Student: Which surface of the target does this binder cover?

Tutor: The target is holo-[acyl-carrier-protein] synthase from Metschnikowia. The binder, a nanobody, covers several strands, an adjoining loop and the charged edge of a helix. All structures and effects here are predictions, with no binding measurements behind them.

Student: These are the sequences, each numbered sequentially rather than by an antibody scheme.

Target: MSMVKAIGVDMVKILRITRILQSTHRDRFLSKVLHKKELEVLARSNPERVLQFVAGSWAAKEAVFKTLDRKDQLRFQFRDWYRYNIEGKPNISRVDSFSSDQFLLSISHDGDHLITTVLRLE

Starting nanobody: QVQLVESGGGLVQAGDSLRLACAASGITGGILMMGWFRQAPGKEREYIARIYWDDGDTYYADSVKGRYTISRDNAKNTAYLQMNSLKPEDTANYYCAAKIAEIVGGLALDIVYWGQGTQVTVSS

Here is the predicted structure of the unmutated complex.
Amino acid sequence: MSMVKAIGVDMVKILRITRILQSTHRDRFLSKVLHKKELEVLARSNPERVLQFVAGSWAAKEAVFKTLDRKDQLRFQFRDWYRYNIEGKPNISRVDSFSSDQFLLSISHDGDHLITTVLRLE
Amino acid sequence: QVQLVESGGGLVQAGDSLRLACAASGITGGILMMGWFRQAPGKEREYIARIYWDDGDTYYADSVKGRYTISRDNAKNTAYLQMNSLKPEDTANYYCAAKIAEIVGGLALDIVYWGQGTQVTVSS
């Protein structure tokens, strides 16, 4: 029986991400925030999808952070997590972990804002 | 239903090699990664190696780095652990784990499965 252990929500202003991606900090930001598998997705994406993907990934990982216990928060690194889709549905995973915890992800955006919700299940 | 079956354990002498295999069956989604853990008597379970299924990228714990090699056969849904230069302290029950991406009830999940374990005993 799965139980909800935590919920995390994050909202990001997409223009903030646009500014970073247009700056000299782009590559450093991407390498710190994205897992290598996400960087591979980015390499195959058009510019419009790049922005949505990066904003969504960052917001999703912020939402994940909010679901973690204190000790895991102290060790948190964005690039240890990666977003992927299976049959068109978004998911997020800590790829170097064989934990049984599940992280359900929902992403919505409208205008210049993007919101993510993460439910952590046991 | 997904099942992981380990094989290749046994009793060997220090300095010997063993090759463990972990075969996954009943997979309906996609394997994200497979890995190996071990647990010696009276100790906590130790994460020792893993391999990503898509690109073959590997991780090794310091305790086994240079002596163990993890590999995969995508066609057989099987991961292997080649253990060389075995020491008595490598004596443990070795467990395989797989993280598998699945759709369950319309939800995208990454589910972890475990094998039953295979005993490796290294005598001096």
């Amino acid at each position: 029986m799965s139980m909800v252990k935590a919920i995390g929500v994050d909202m990001v202003k997409i223009l903030r991400i646009t500014r970073i991606l247009q700056s000299t900090h782009r590559d450093r930001f991407l390498s710190k925030v994205l897992h290598k598998k996400e960087l591979e997705v980015l390499a195959r994406s058009n510019p419009e999808r790049v922005l949505q993907f990066v904003a969504g990934s960052w917001a999703a990982k912020e939402a994940v952070f909010k679901t973690l216990d204190r000790k895991d928060q102290l060790r948190f690194q964005f690039r240890d997590w990666y977003r992927y889709n299976i049959e068109g549905k978004p998911n997020i995973s800590r790829v170097d972990s064989f934990s049984s915890d599940q992280f359900l992800l929902s992403i919505s955006h409208d205008g210049d804002h993007l919101i993510t919700t993460v439910l952590r299940l046991e | 239903q997904v099942q992981l079956v380990e094989s290749g354990g046994g009793l060997v002498q220090a300095g010997d090699s063993l090759r463990l295999a972990c075969a996954a069956s009943g997979i309906t989604g996609g394997i994200l990664m497979m890995g190996w853990f071990r647990q010696a008597p009276g100790k906590e379970r130790e994460y020792i190696a893993r391999i990503y299924w898509d690109d073959g990228d590997t991780y090794y714990a310091d305790s086994v780095k240079g002596r163990y090699t993890i590999s995969r056969d995508n066609a057989k849904n099987t991961a292997y652990l080649q253990m060389n230069s075995l020491k008595p302290e490598d004596t443990a029950n070795y467990y395989c784990a797989a993280k598998i991406a699945e759709i369950v009830g319309g939800l995208a999940l990454d589910i972890v499965y475990w094998g039953q374990g295979t005993q490796v005993t290294v005598s001096s």

How do they meet?

Tutor: Binder residues including Met33, Phe37, Tyr47 and Val112 surround the target's loop residue Phe98. CDR2 forms salt bridges with target Lys36, Lys37 and Asp96, while CDR3 lies along the strands.

Student: What happens with the binder substitutions M33L and Y52L?

Tutor: The variant ranks about the same, and the start remains the working design. Leu33 in CDR1 keeps only target Phe98 of methionine's partners, and Leu52 in CDR2 leaves target Lys37. Binder Arg50 also loses its salt bridge, so the contacts don't explain the tie.

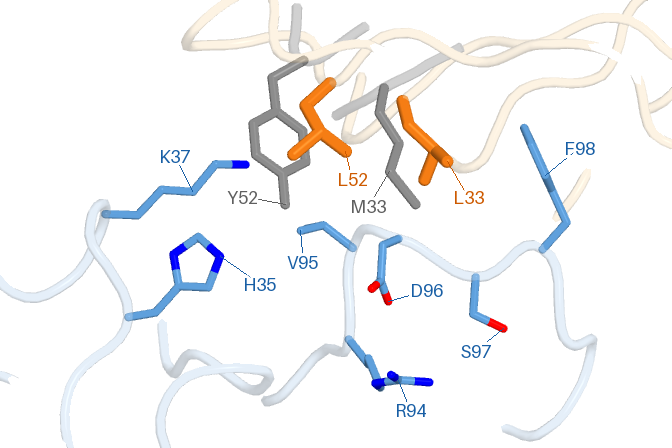
M33L and Y52L near target Lys37, Asp96 and Phe98, with old side chains gray, new ones orange and target residues blue. These views use one predicted model apiece and draw its polar contacts as dashes; a bond that most other predictions lack is treated as absent in the text.

Student: And D54A with A101K?

Tutor: This ranks worse, with no reliable pose. Alanine cannot keep Asp54's salt bridge to target Lys37, and lysine puts a long, charged chain where CDR3's Ala101 meets target Tyr84. Either could be responsible.

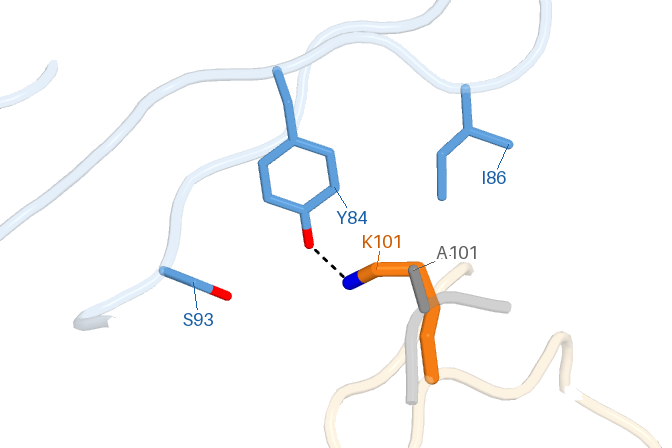
A101K near target Tyr84, Ile86 and Ser93.

Student: What about D54L with I103L?

Tutor: Predicted binding is weaker, and the placement is again uncertain. Ile103 originally rests against target Ile86 and Glu87. Both variants that remove Asp54 suffer, hinting that its charge matters, though neither isolates it.

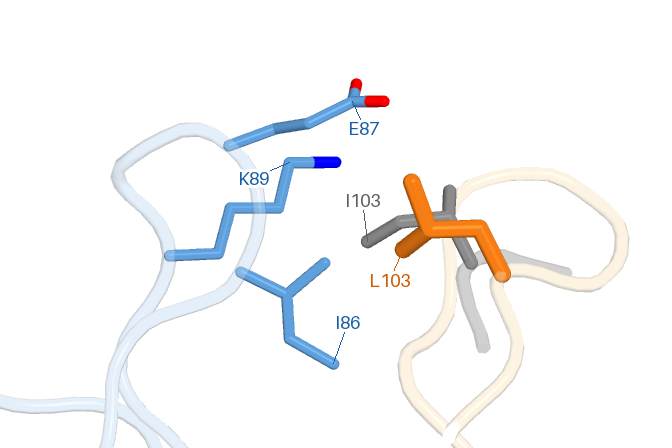
I103L beside target Ile86, Glu87 and Lys89.

Student: How do G106K and I111P fare in CDR3?

Tutor: They rank better and enter the working design. Before and after, these positions only graze target Lys89 and Gln102, respectively. Binder Ala108 gains packing on target Ile86, while binder Lys99 loses it on target Phe98. Proline may stiffen the loop, but neither substitution can be credited alone.

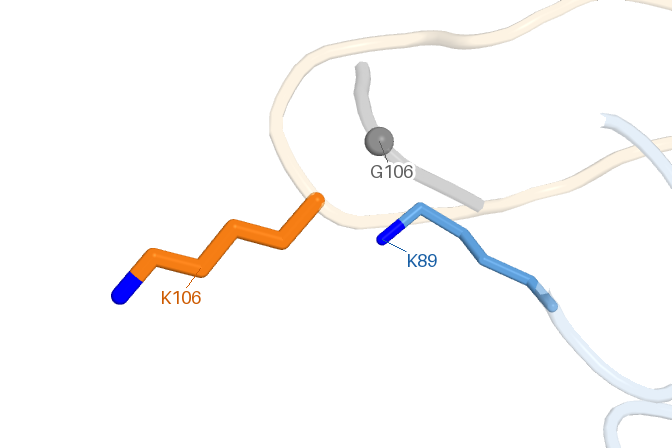
G106K near target Lys89.

Student: What does D110A do?

Tutor: It weakens predicted binding. In the working design, Asp110 hydrogen-bonds to target Tyr84 through its side chain and to target Gln102 through its backbone. Alanine keeps only the backbone bond, which plausibly explains the cost.

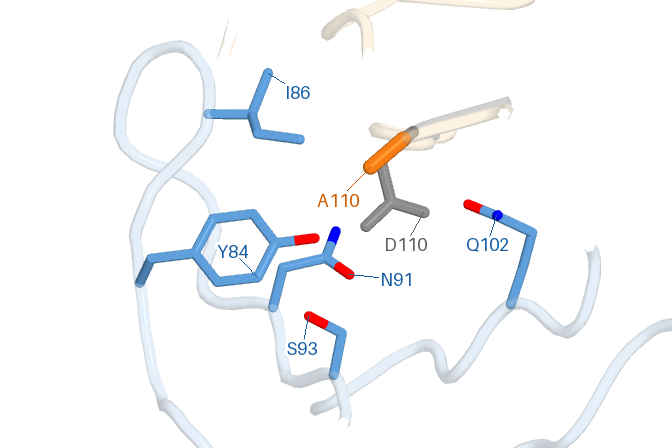
D110A near target Tyr84, Ser93 and Gln102.

Student: And A98T together with V112Q?

Tutor: By the model, this variant is far less likely to bind, and it has no dependable pose. Binder Val112 packs against target Phe98, which binder Ala98 only brushes. Larger, polar side chains may spoil that greasy pocket.

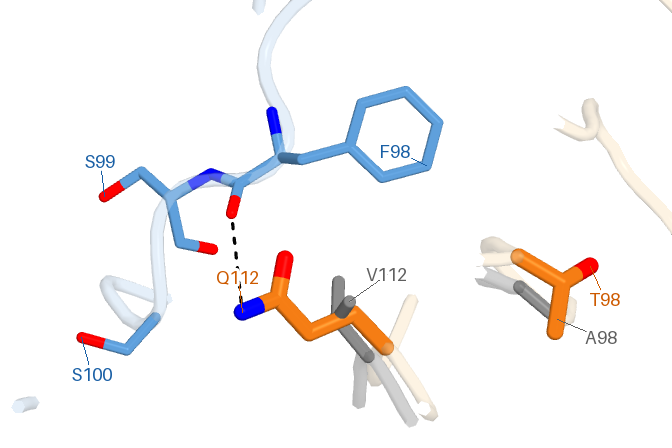
V112Q and A98T around target Phe98 and Ser99.

Student: Does A101P change anything?

Tutor: It ranks worse. Proline touches target Ile86 just as alanine does, but binder Ala108 loses contact with target Lys89. The rigid ring may shift CDR3 in this setting.

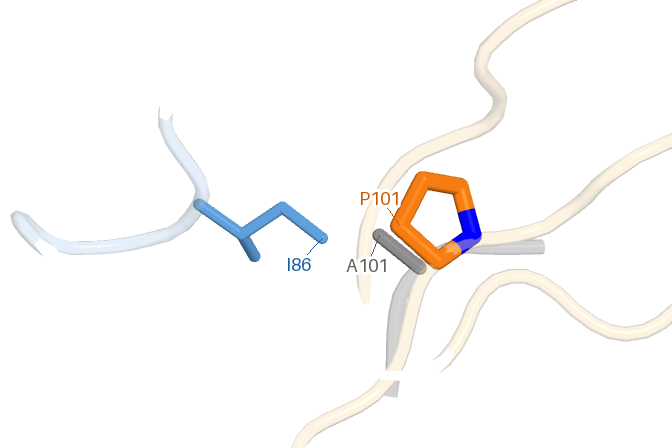
A101P beside target Ile86.

Student: What comes of Y59F with K99I?

Tutor: Predicted binding is much weaker. Binder Lys99 hydrogen-bonds to target Ser93 and the backbone of Ser97; isoleucine offers only packing on target Phe98. In CDR2, Phe59 loses tyrosine's faint contact with target Asp96. I suspect the missing hydrogen bonds, though two things change at once.

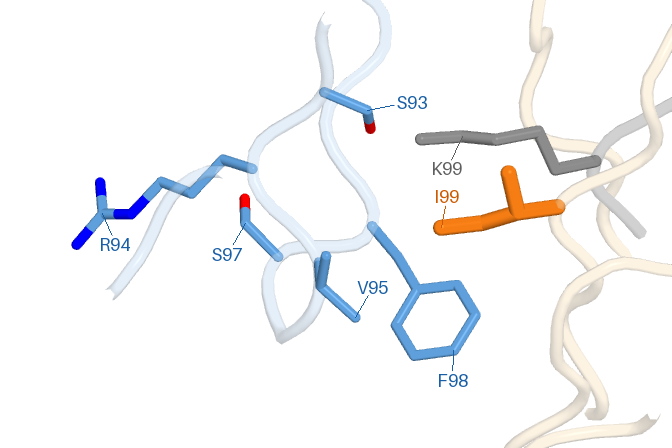
K99I near target Ser93, Ser97 and Phe98.

Student: How about D57S and D110N?

Tutor: The pair ranks worse. Asn110 preserves aspartate's bonds and adds another to target Gln102, but Ser57 gives up the salt bridge to target Lys36. Losing that charge pair is the more visible explanation, although both substitutions remove an acid.

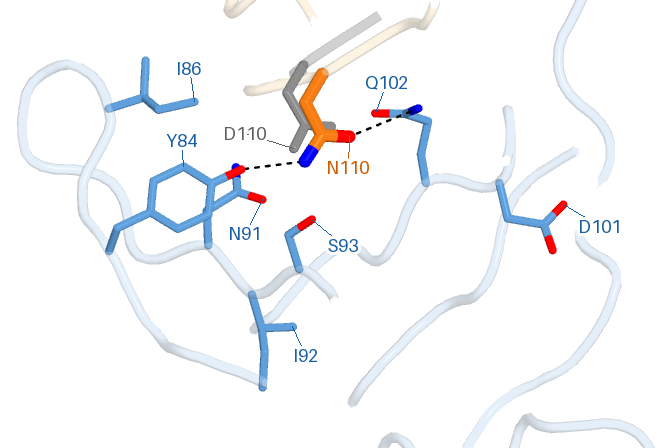
D110N near target Tyr84 and Gln102.

Student: And Y59M combined with D110A?

Tutor: Predicted binding is stronger, and both are carried forward. Met59 packs against target Asp96, which tyrosine hardly reaches, while Ala110 again drops the bond to target Tyr84. Since D110A alone ranks worse on the same background, the gain points to methionine, whose flexible chain may fit the loop more closely.

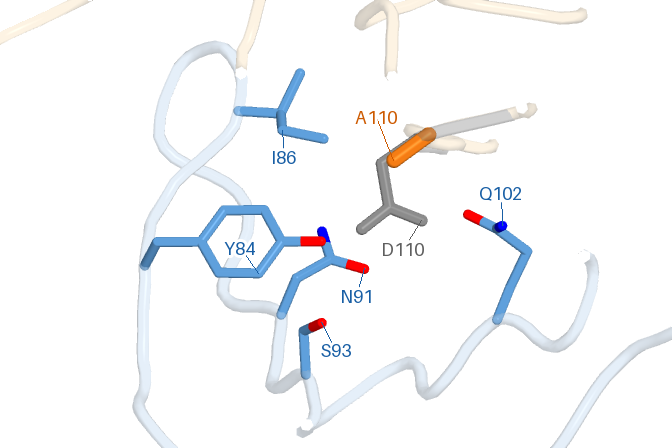
D110A among target Tyr84, Asn91 and Gln102.

Student: What does K99Y do by itself?

Tutor: It ranks far worse, leaving no trustworthy pose. Lysine's slender chain delivers a charged hydrogen-bond donor to target Ser93 and the Ser97 backbone. Tyrosine, like isoleucine earlier, probably cannot reproduce that reach and chemistry.

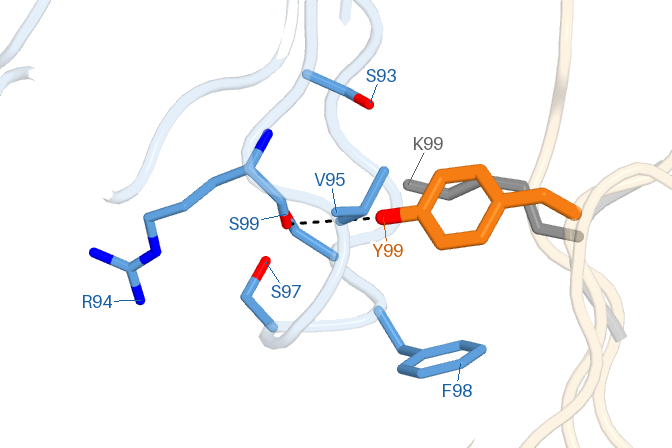
K99Y near target Ser93, Ser97 and Phe98.

Student: And Y52P?

Tutor: The model makes binding much less likely and cannot settle on a placement. Binder Tyr52 now lies against target Lys37 and Tyr82 and hydrogen-bonds to the Asp96 backbone. Proline cannot span that space and may also distort CDR2.

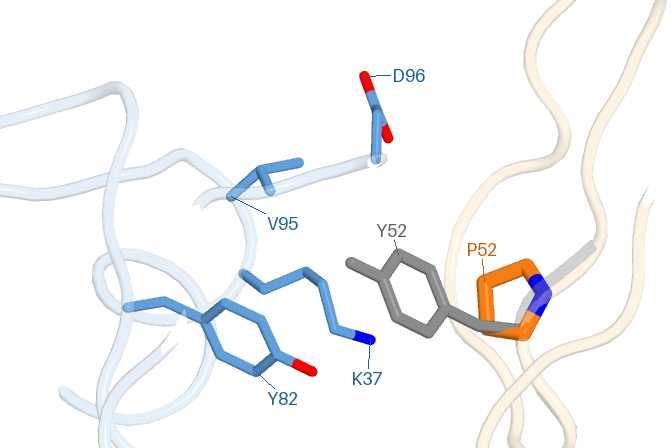
Y52P near target Lys37, Tyr82 and Asp96, with the variant laid onto the earlier design's pose.

Student: What about Y52V with L109Y?

Tutor: Predicted binding is far weaker. Val52 scarcely reaches target Lys37, and binder Asp54 loses its salt bridge there. In CDR3, Tyr109 packs on target Leu104, which leucine only skims, but that evidently does not rescue the variant.

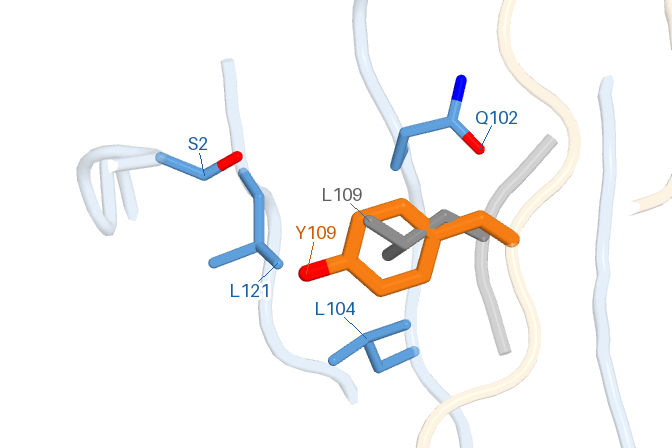
L109Y near target Gln102, Leu104 and Leu121.

Student: How do A98V and I103T turn out?

Tutor: They rank much worse. Binder Val98 remains at the fringe of target Phe98, and the smaller, polar Thr103 loses isoleucine's packing on target Glu87. Binder Tyr52 also lets go of target Tyr82 and Asp96, suggesting a wider shift that could come from either substitution.

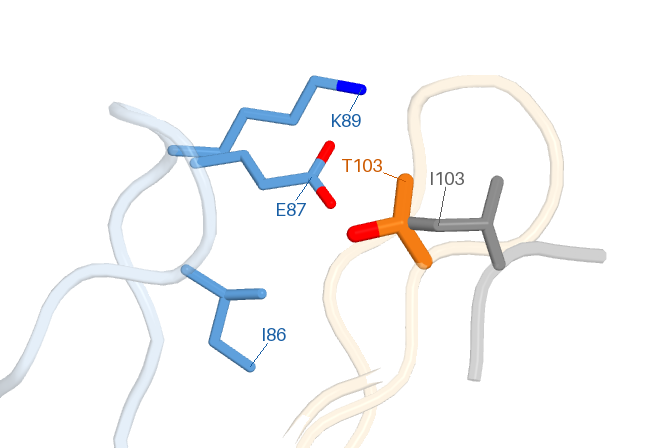
I103T beside target Ile86, Glu87 and Lys89.

Student: And M33L with Y52R?

Tutor: This variant is less likely to bind, by the model. Leu33 swaps target Asp96 for Val95, and Arg52 trades all of tyrosine's contacts for that same valine. Binder Tyr47, in the framework, loses its hold on target Asp96 and Phe98, and the new contacts elsewhere apparently don't compensate.

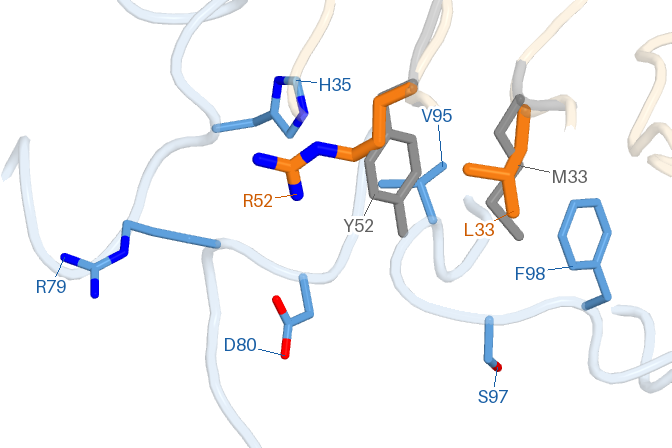
M33L and Y52R near target Val95, Ser97 and Phe98, with the old binder laid onto the new pose.

Student: What if Y52R comes with A110V?

Tutor: It ranks worse. Arg52 touches target Val95 and forms a salt bridge with Asp96, while Val110 adds packing on target Tyr84. But tyrosine's contacts with target Lys37 and Tyr82 disappear. An added salt bridge does not guarantee a better design.

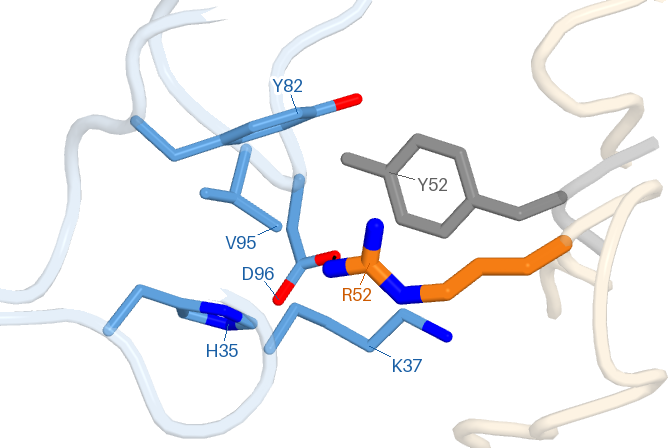
Y52R near target Lys37, Tyr82, Val95 and Asp96.

Student: What is the effect of M33R?

Tutor: It strengthens predicted binding and joins the working design. Methionine only packs along the target's loop. Arginine keeps the contact with target Phe98 and hydrogen-bonds to Ser93 and the backbones of Arg94 and Ser97. Its guanidinium group probably suits that cluster of oxygens. Binder Lys99 gives up its bond to target Ser97, and binder Tyr52 moves its backbone-directed bond from target Asp96 to Val95.

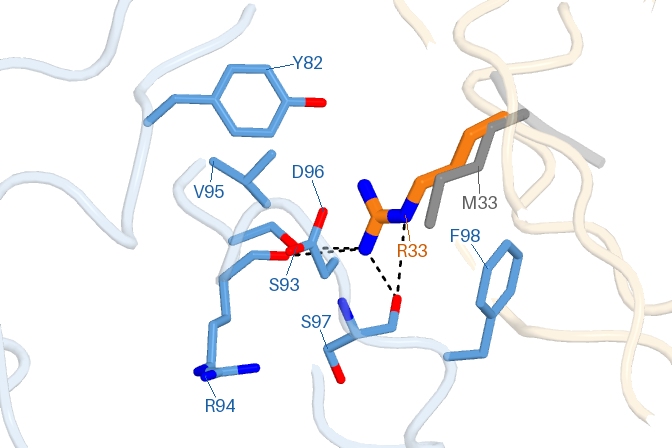
M33R near target Ser93, Arg94, Ser97 and Phe98.

Student: And A101P on this background?

Tutor: The ranking is essentially unchanged, so alanine stays. Both residues pack against target Ile86. The earlier penalty does not recur, suggesting that it depends on the surrounding sequence.

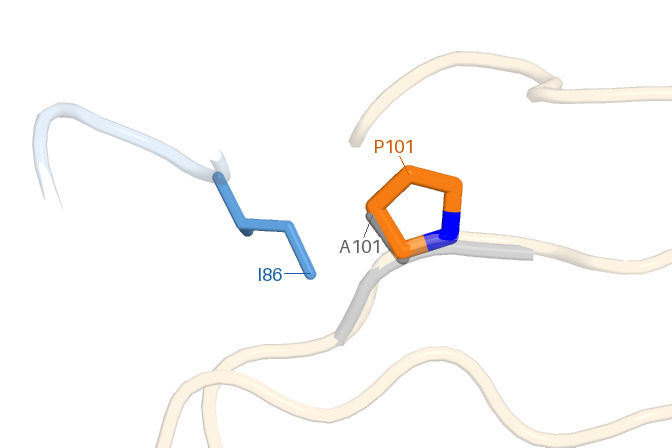
A101P against target Ile86.

Student: Which design is best overall?

Tutor: The one carrying M33R, Y59M, G106K, D110A and I111P. It ranks far better than the start, with a confidently predicted interface.

Final nanobody: QVQLVESGGGLVQAGDSLRLACAASGITGGILRMGWFRQAPGKEREYIARIYWDDGDTMYADSVKGRYTISRDNAKNTAYLQMNSLKPEDTANYYCAAKIAEIVGKLALAPVYWGQGTQVTVSS

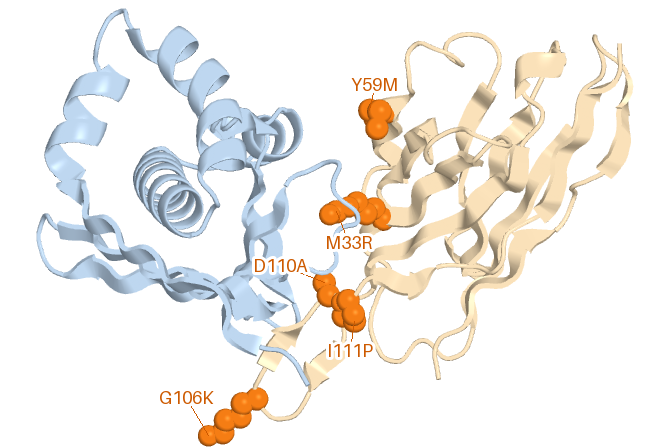
The whole final complex, with the target pale blue, the binder pale orange and side chains that differ from the start as orange spheres.

Student: So what does this target want from a binder?

Tutor: The predictions favor enclosing target Phe98 with binder Phe37, Tyr47, Ala97 and Val112, and reaching target Ser93 and the nearby backbone with a long, positive donor, here Arg33. They favor methionine at binder position 59 against target Asp96, which also pairs with binder Arg50. The acids at binder positions 54 and 57 complement target Lys37 and Lys36, and Tyr52 bridges helix and loop. In CDR3, they favor nonpolar contacts along the strands and the Lys106 and Pro111 pair.

They disfavor proline at binder position 52 and tyrosine in place of Lys99. With less certainty, because the substitutions come in pairs, they also argue against removing those CDR2 acids, enlarging binder Ala98, or making Ile103 or Val112 polar.